Sequence changes in a minibinder against a Bacillaceae thermonuclease family protein

The target was a thermonuclease family protein from Bacillaceae, possibly a single domain of it.

Target sequence: MYVNMYVSNGERVTVNVTRVIDGDTFVADVSFNVLGNVFVLKEQHFRMEGINAPERKGETKELGEASRAFLESVIGGKSVEVVVPSKEKYGRWLATVYLGDLDVNGYMVQQGYAVFREY

Starting binder: QEEIDDRERLSLEFLKRALEKVKDPESFGEKLEVPNAGIGPDDDDEKVKAARKLLIKRLIRLMKELKEQ

In silico complex, binder last:
């Protein structure tokens, strides 16, 4: 089957953030309404697509922790929406994160806690 | 045949990809919570467990049917 195995443009899945690992990586539970019931898929790992946060080790340790703490202040413990592309890398979902209308991936860069990734 | 809307369909496609990543399908069910599983406030633990199992079975069947289309 070579069609439609991806979340299309602008489609969002609701997740509840349980842990922020660093400024571009988090863990969340994914909620669904299907057949009149709520289902929750636990402990899904997400990588914020298109950005890089400083590493929390070595020379950038303090910047990396500041980046993590900032992302946690924005989405930690909250319900957010993710747009999940068809690609999955390294056992993690590649996602653009929205808090309401706020593009959190872009917000991290605008606030100086991440940079856009090179292609 | 059960009716699902576009949002439910997208949720099922995401769940289907998550199921494909797991080598052991039984462990997939262990990652699923069904917060409202159960019949009512007087249901015992066995009734709640049975309801949860049934709902997860229906979900997995629906995901597999989506794959065949």
């Amino acid at each position: 089957m070579y069609v439609n195995m991806y979340v299309s443009n602008g489609e969002r899945v609701t997740v509840n953030v349980t842990r922020v690992i660093d400024g571009d990586t988090f863990v969340a539970d994914v909620s669904f309404n299907v057949l009149g019931n709520v289902f929750v898929l636990k402990e899904q790992h997400f990588r914020m697509e298109g950005i890089n946060a400083p590493e929390r080790k070595g020379e950038t340790k303090e910047l990396g922790e500041a980046s993590r703490a900032f992302l946690e202040s924005v989405i930690g413990g909250k319900s957010v929406e993710v747009v999940v592309p068809s690609k999955e890398k390294y056992g993690r979902w590649l996602a653009t994160v929205y808090l309401g209308d706020l593009d959190v991936n872009g917000y991290m860069v605008q606030q100086g806690y991440a940079v856009f990734r090179e292609y | 045949q059960e009716e699902i809307d576009d949002r439910e369909r997208l949720s099922l496609e995401f769940l289907k990809r998550a199921l494909e990543k797991v080598k052991d399908p039984e462990s997939f069910g262990e990652k699923l919570e069904v917060p409202n599983a159960g019949i009512g406030p007087d249901d015992d633990d066995e009734k709640v467990k049975a309801a949860r199992k049934l709902l997860i079975k229906r979900l997995i069947r629906l995901m597999k049917e989506l794959k065949e289309q």

All structures and binding outcomes here came from a structure prediction model, and none was measured in an experiment.

1. K21R. Binder K21, in the first helix, lay against target E88 and W93 and formed a salt bridge with E88. Predicted affinity was essentially unchanged, and the starting binder remained the best design so far. R21 still touched W93 but left E88, contacting target G91 and hydrogen bonding to its backbone. The salt bridge appeared to be replaceable.

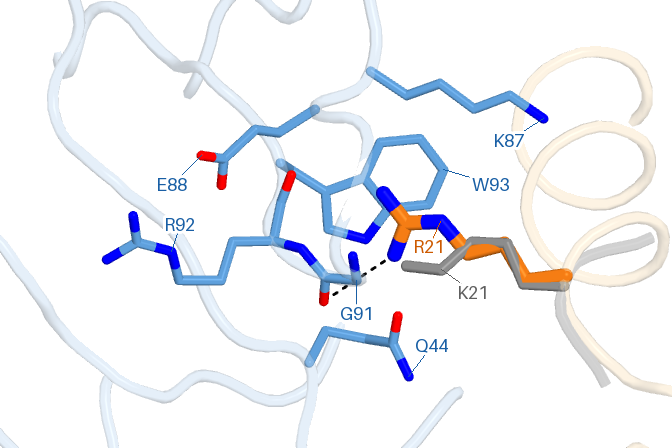
K21R near target E88, G91 and W93, with the old side chain in gray, the new one in orange and target residues in blue. Dashes in these pictures mark polar contacts in a single prediction; the text follows the consensus of the predictions, so the two can differ.

2. F14Y+L15Q+V34A. In the binder's first helix, F14 sat against target V30, F32, V84 and W93, and L15 against target F32 and L41. Binder V34, on the strand, touched target F39. The modelled interaction got much weaker, and the mutant was dropped. It could not be placed confidently on the target. Each change added polarity or removed bulk at a hydrophobic contact, so any of them could have contributed.

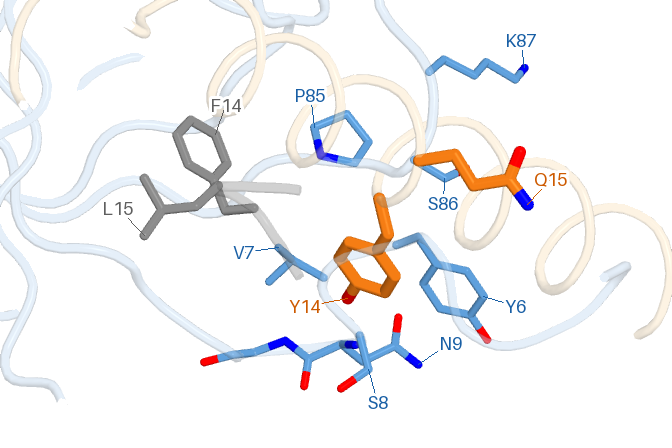
F14Y+L15Q laid onto the earlier design's pose, with target Y6 to G10 and P85 to K87.

3. E2W+L10H. Both positions were in the first helix, where E2 grazed target L35 and L10 rested on target E11. The mutant came out about level in the prediction and was not kept. W2 found no lasting contact, while H10 still met E11. Binder F14 picked up target P85, and binder L59 lost target V34. Position 10 did not seem to require an aliphatic side chain.

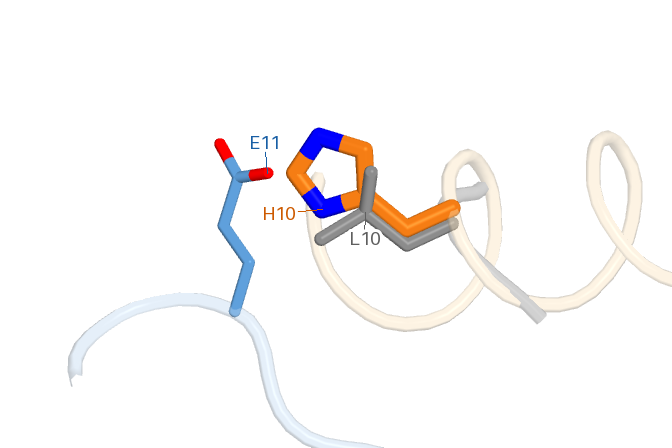
L10H beside target E11.

4. L62W+Q69E. Binder L62, in the second helix, touched target L35, whereas the terminal Q69 had no stable contact. Predicted affinity decreased, so neither change was retained. The binding geometry was uncertain. Tryptophan may have been too bulky beside L35, though the added charge at position 69 was not tested separately.

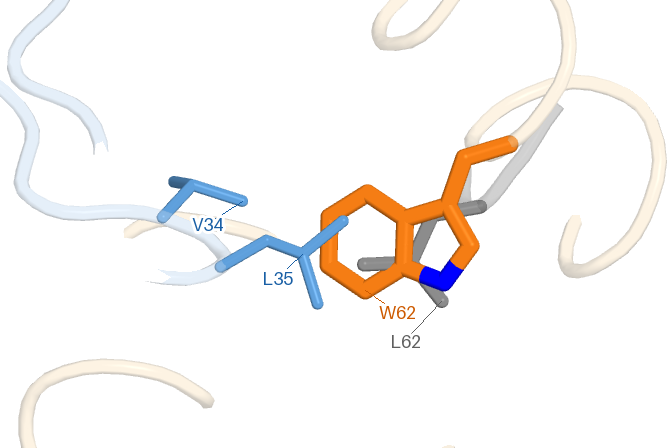
L62W with target V34 and L35.

5. L55Y. This second-helix leucine lay against target N37 and F39. The mutant scored below the best design so far in the prediction and was set aside. No reliable pose emerged, but the larger, hydroxyl-bearing ring plausibly fitted this spot less well than leucine.

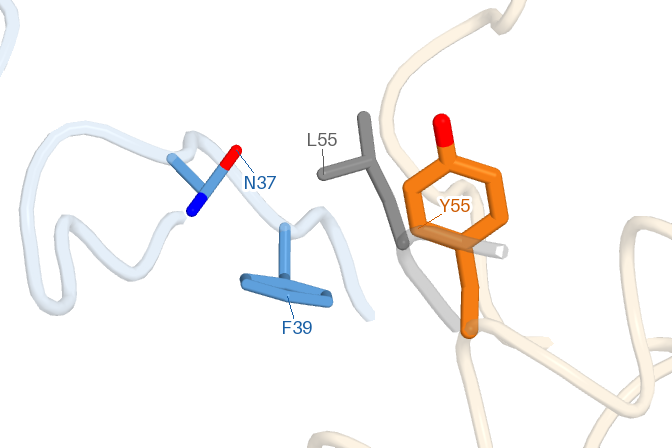
L55Y with target N37 and F39.

6. S11M+E13D+E20K. Of these first-helix residues, only S11 had a steady contact, with target F32. Predicted affinity was lower, and the changes were discarded. The model did not settle on a pose. Methionine might have crowded F32, or aspartate might have destabilized the helix, but the effects could not be separated.

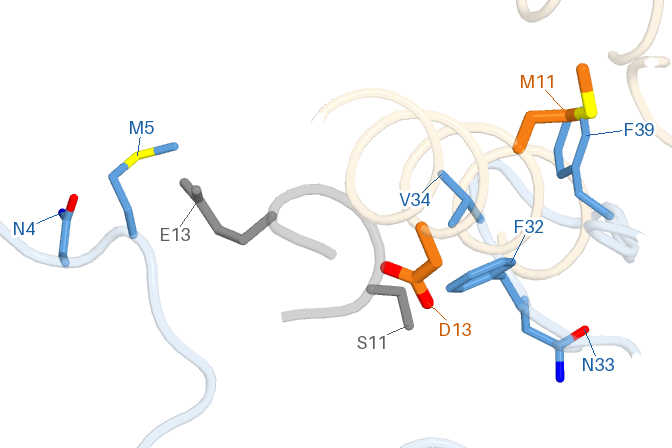
S11M+E13D laid onto the earlier design's pose, with target F32, V34 and F39.

7. E33M. Binder E33, on the strand, made a backbone-to-backbone hydrogen bond with target V40, and its side chain lay along target K42 in a salt bridge. The modelled interaction got weaker, and E33 stayed. The mutant's placement was unreliable. Methionine could supply similar length but no negative charge, which suggested that the pairing with K42 mattered.

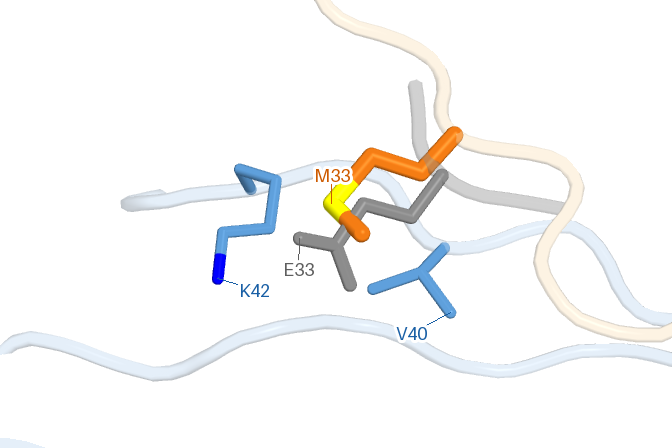
E33M with target V40 and K42.

8. A18Q. Binder A18, in the first helix, sat against target W93. This mutant came out far behind in the prediction and was rejected. It had no well-defined pose. The likely explanation was that a space suited to a methyl group could not take a longer, polar side chain.

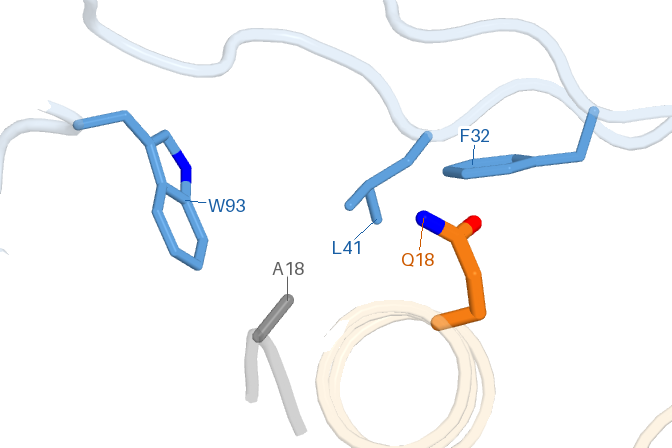
A18Q laid onto the earlier design's pose, with target F32, L41 and W93.

9. E13R+F14S+L15Y. Binder E13 had no steady contact, while F14 and L15 covered the hydrophobic patch around target V30, F32, L41, V84 and W93. Predicted affinity decreased, leaving the starting binder in place. The complex was not modelled with confidence. Losing the F14 ring was a plausible cause, although the other changes may have shared in it.

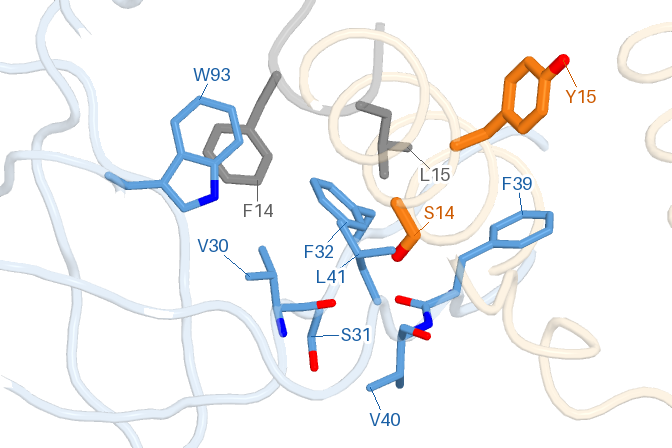
F14S+L15Y laid onto the earlier design's pose, with target V30, F32, L41 and W93.

10. L10F+E20K. In the first helix, L10 touched target E11, and E20 had no regular partner. Predicted affinity hardly moved, and the mutant was not adopted. F10 kept the E11 contact, and K20 stayed clear of the target. Both positions seemed tolerant, making E20K an unlikely cause of the loss in mutant 6.

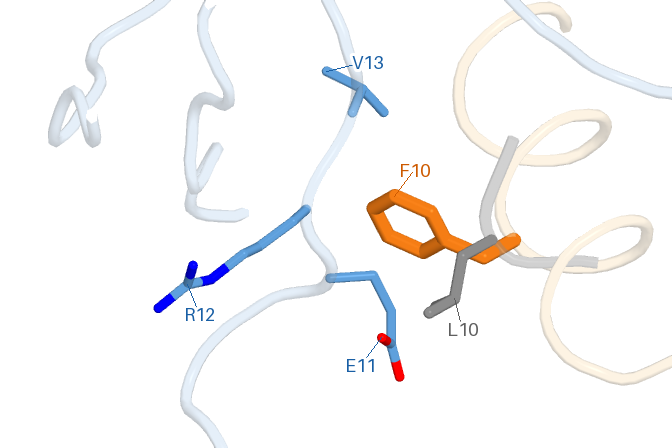
L10F with target E11, R12 and V13.

11. K21I. Binder K21 contacted target W93 and was salt-bridged to target E88. The modelled interaction got stronger, and this became the best design so far. I21 only brushed target L41 and Q44, but the whole binder shifted. Binder R7 gained a salt bridge with target E11, R9 hydrogen bonded to the backbone of target V84, and L10 lay against V84. Meanwhile, binder E8 lost target V34 and L35, and S11 lost target F32. The gain probably came from the new pose, which removing a long, charged side chain may have allowed.

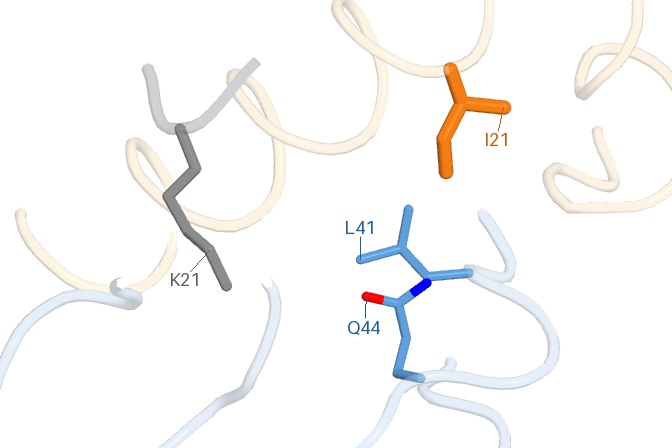
K21I with target L41 and Q44, the old binder laid onto the new pose.

12. L10I+G29K+P35K. Binder L10 now rested on target V84. G29, in the loop before the strand, had no steady contact, and P35, just after the strand, touched target V38. Predicted affinity was higher, and all three changes were carried forward. I10 reached both target E11 and V84, while K29 made no lasting contact. K35 kept the V38 contact and added a backbone-to-backbone hydrogen bond with it. Unlike proline, lysine has a backbone NH, so it may have helped by extending the strand pairing, but no mutant isolated it.

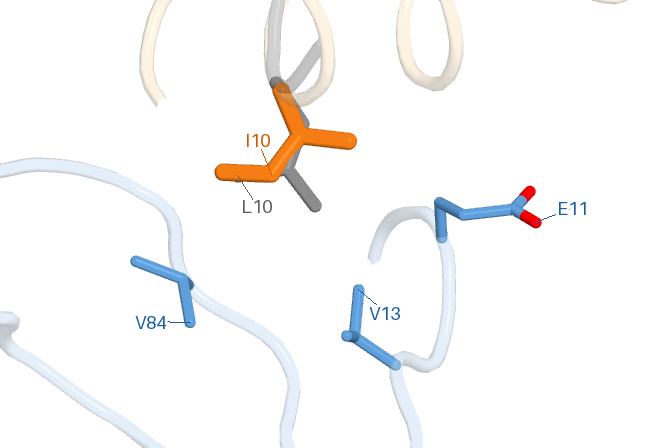
L10I with target E11, V13 and V84.

13. I39F+V48I. Neither binder I39, in a loop, nor V48, in the second helix, touched the target steadily. The mutant came out ahead in the prediction and became the best design so far. The new side chains also stayed off the target, but binder E33 regained its contact and salt bridge with target K42. Better packing within the binder might have steadied the strand, though the contacts did not show how.

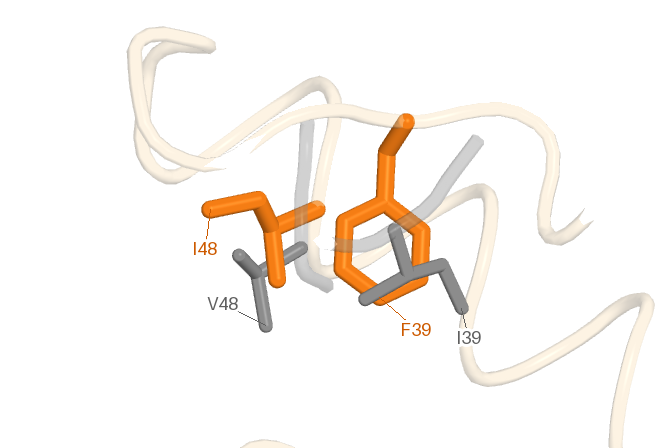
I39F+V48I, with no target residue close enough to be drawn.

14. E33L. Binder E33 now lay against target V40 and K42, with its backbone bonded to V40 and its carboxylate paired with K42. Predicted affinity decreased sharply, and the change was rejected. No dependable pose was found. As with methionine, a hydrophobic side chain apparently could not replace the charge.

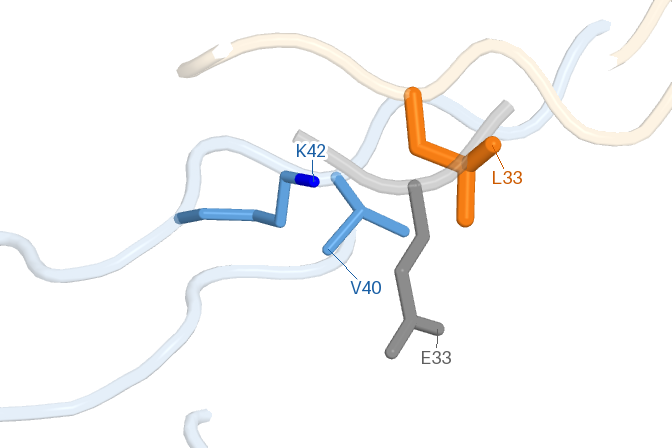
E33L with target V40 and K42.

15. E33K. This reversed the charge of the same strand residue, which touched target V40 and was salt-bridged to target K42. In the prediction, the mutant scored far below the best design so far and was dropped. K33 preserved the backbone bond to V40 and still touched both residues, but the salt bridge was gone. This pointed most clearly to charge, with repulsion from K42 probably adding to the loss.

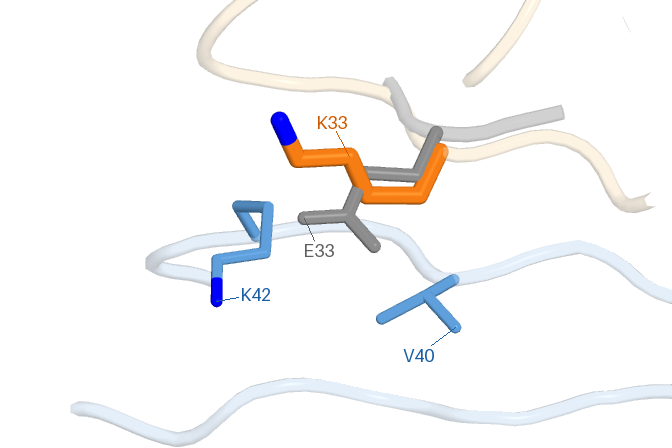
E33K with target V40 and K42.

16. F14N+E33G. Binder F14 sat among target V13, V30, F32, L41 and W93, while E33 engaged target V40 and K42. The modelled interaction was much weaker, and both original residues stayed. The mutant had no trustworthy pose. It lacked both the aromatic anchor and the salt bridge, and glycine may also have loosened the strand. The share of each change was unknown.

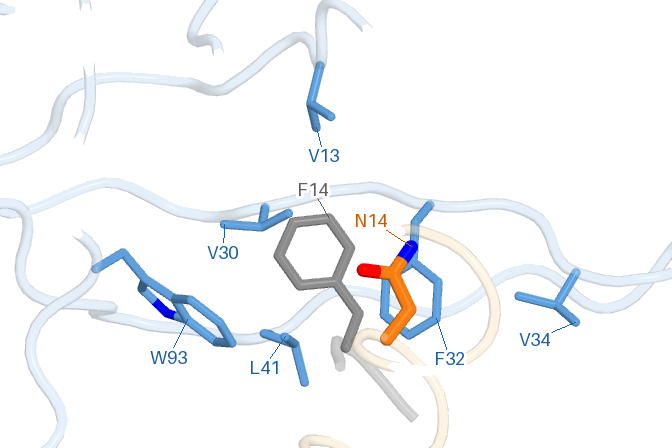
F14N laid onto the earlier design's pose, with target V13, V30, F32, L41 and W93.

17. L15F+I21M+R58A. In the first helix, L15 touched target F32 and V34, and I21 grazed target L41 and Q44. R58, in the second helix, hydrogen bonded to target N37. Predicted affinity was much lower, and the mutant was discarded. Its position on the target was uncertain. Crowding at position 15, a disturbed fit at 21 or the missing R58 bond could each have played a part.

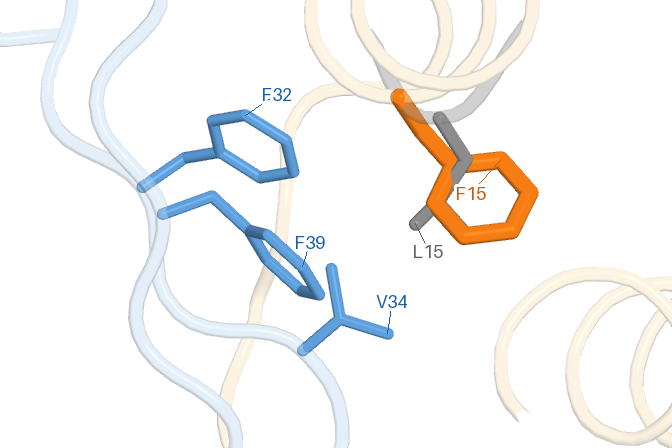
L15F laid onto the earlier design's pose, with target F32, V34 and F39.

The best design overall was mutant 13, which carried L10I+K21I+G29K+P35K+I39F+V48I. It came out far ahead of the starting binder in the prediction, with a confidently modelled interface.

Final binder: QEEIDDRERISLEFLKRALEIVKDPESFKEKLEVKNAGFGPDDDDEKIKAARKLLIKRLIRLMKELKEQ

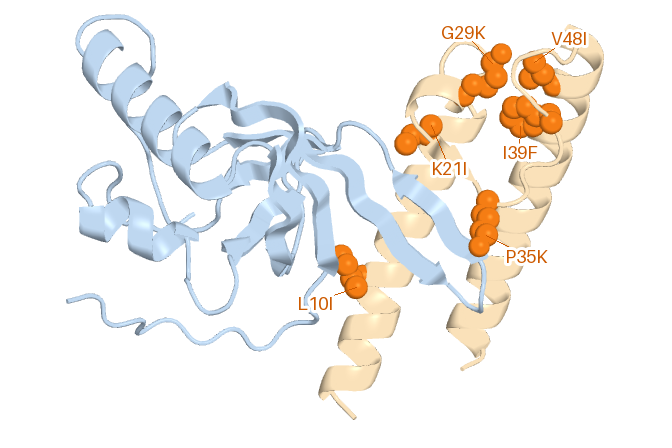
The final complex, with the target in pale blue, the binder in pale orange and side chains that differ from the start as orange spheres.

Against this target, the predictions favored a helix covering the hydrophobic patch around target V30, F32, L41 and W93. Binder F14 and L15 filled that patch, and every mutant altering either fell behind, though always alongside other changes. Position 21 did better with isoleucine than with lysine or arginine, while position 10 was tolerant. Polar binder residues lined the rim: D6 and R7 met target E11, R9 the backbone of target V84 and P85, E13 target K87, and R17 target Q44 and G91.

The predictions also favored a strand pairing binder K31, E33 and K35 with the backbone of target K42, V40 and V38, with a non-proline residue at 35. The clearest side-chain preference was for glutamate at 33, opposite target K42. In the second helix, binder L59 and L62 covered target F39, L62 also reached target L35, and R58 bonded to target N37. The changes to avoid were neutral or positive residues at 33, polar replacements for F14 or L15 and, judging from the starting pose, a long polar side chain at 18 or bulky aromatics at 55 and possibly 62.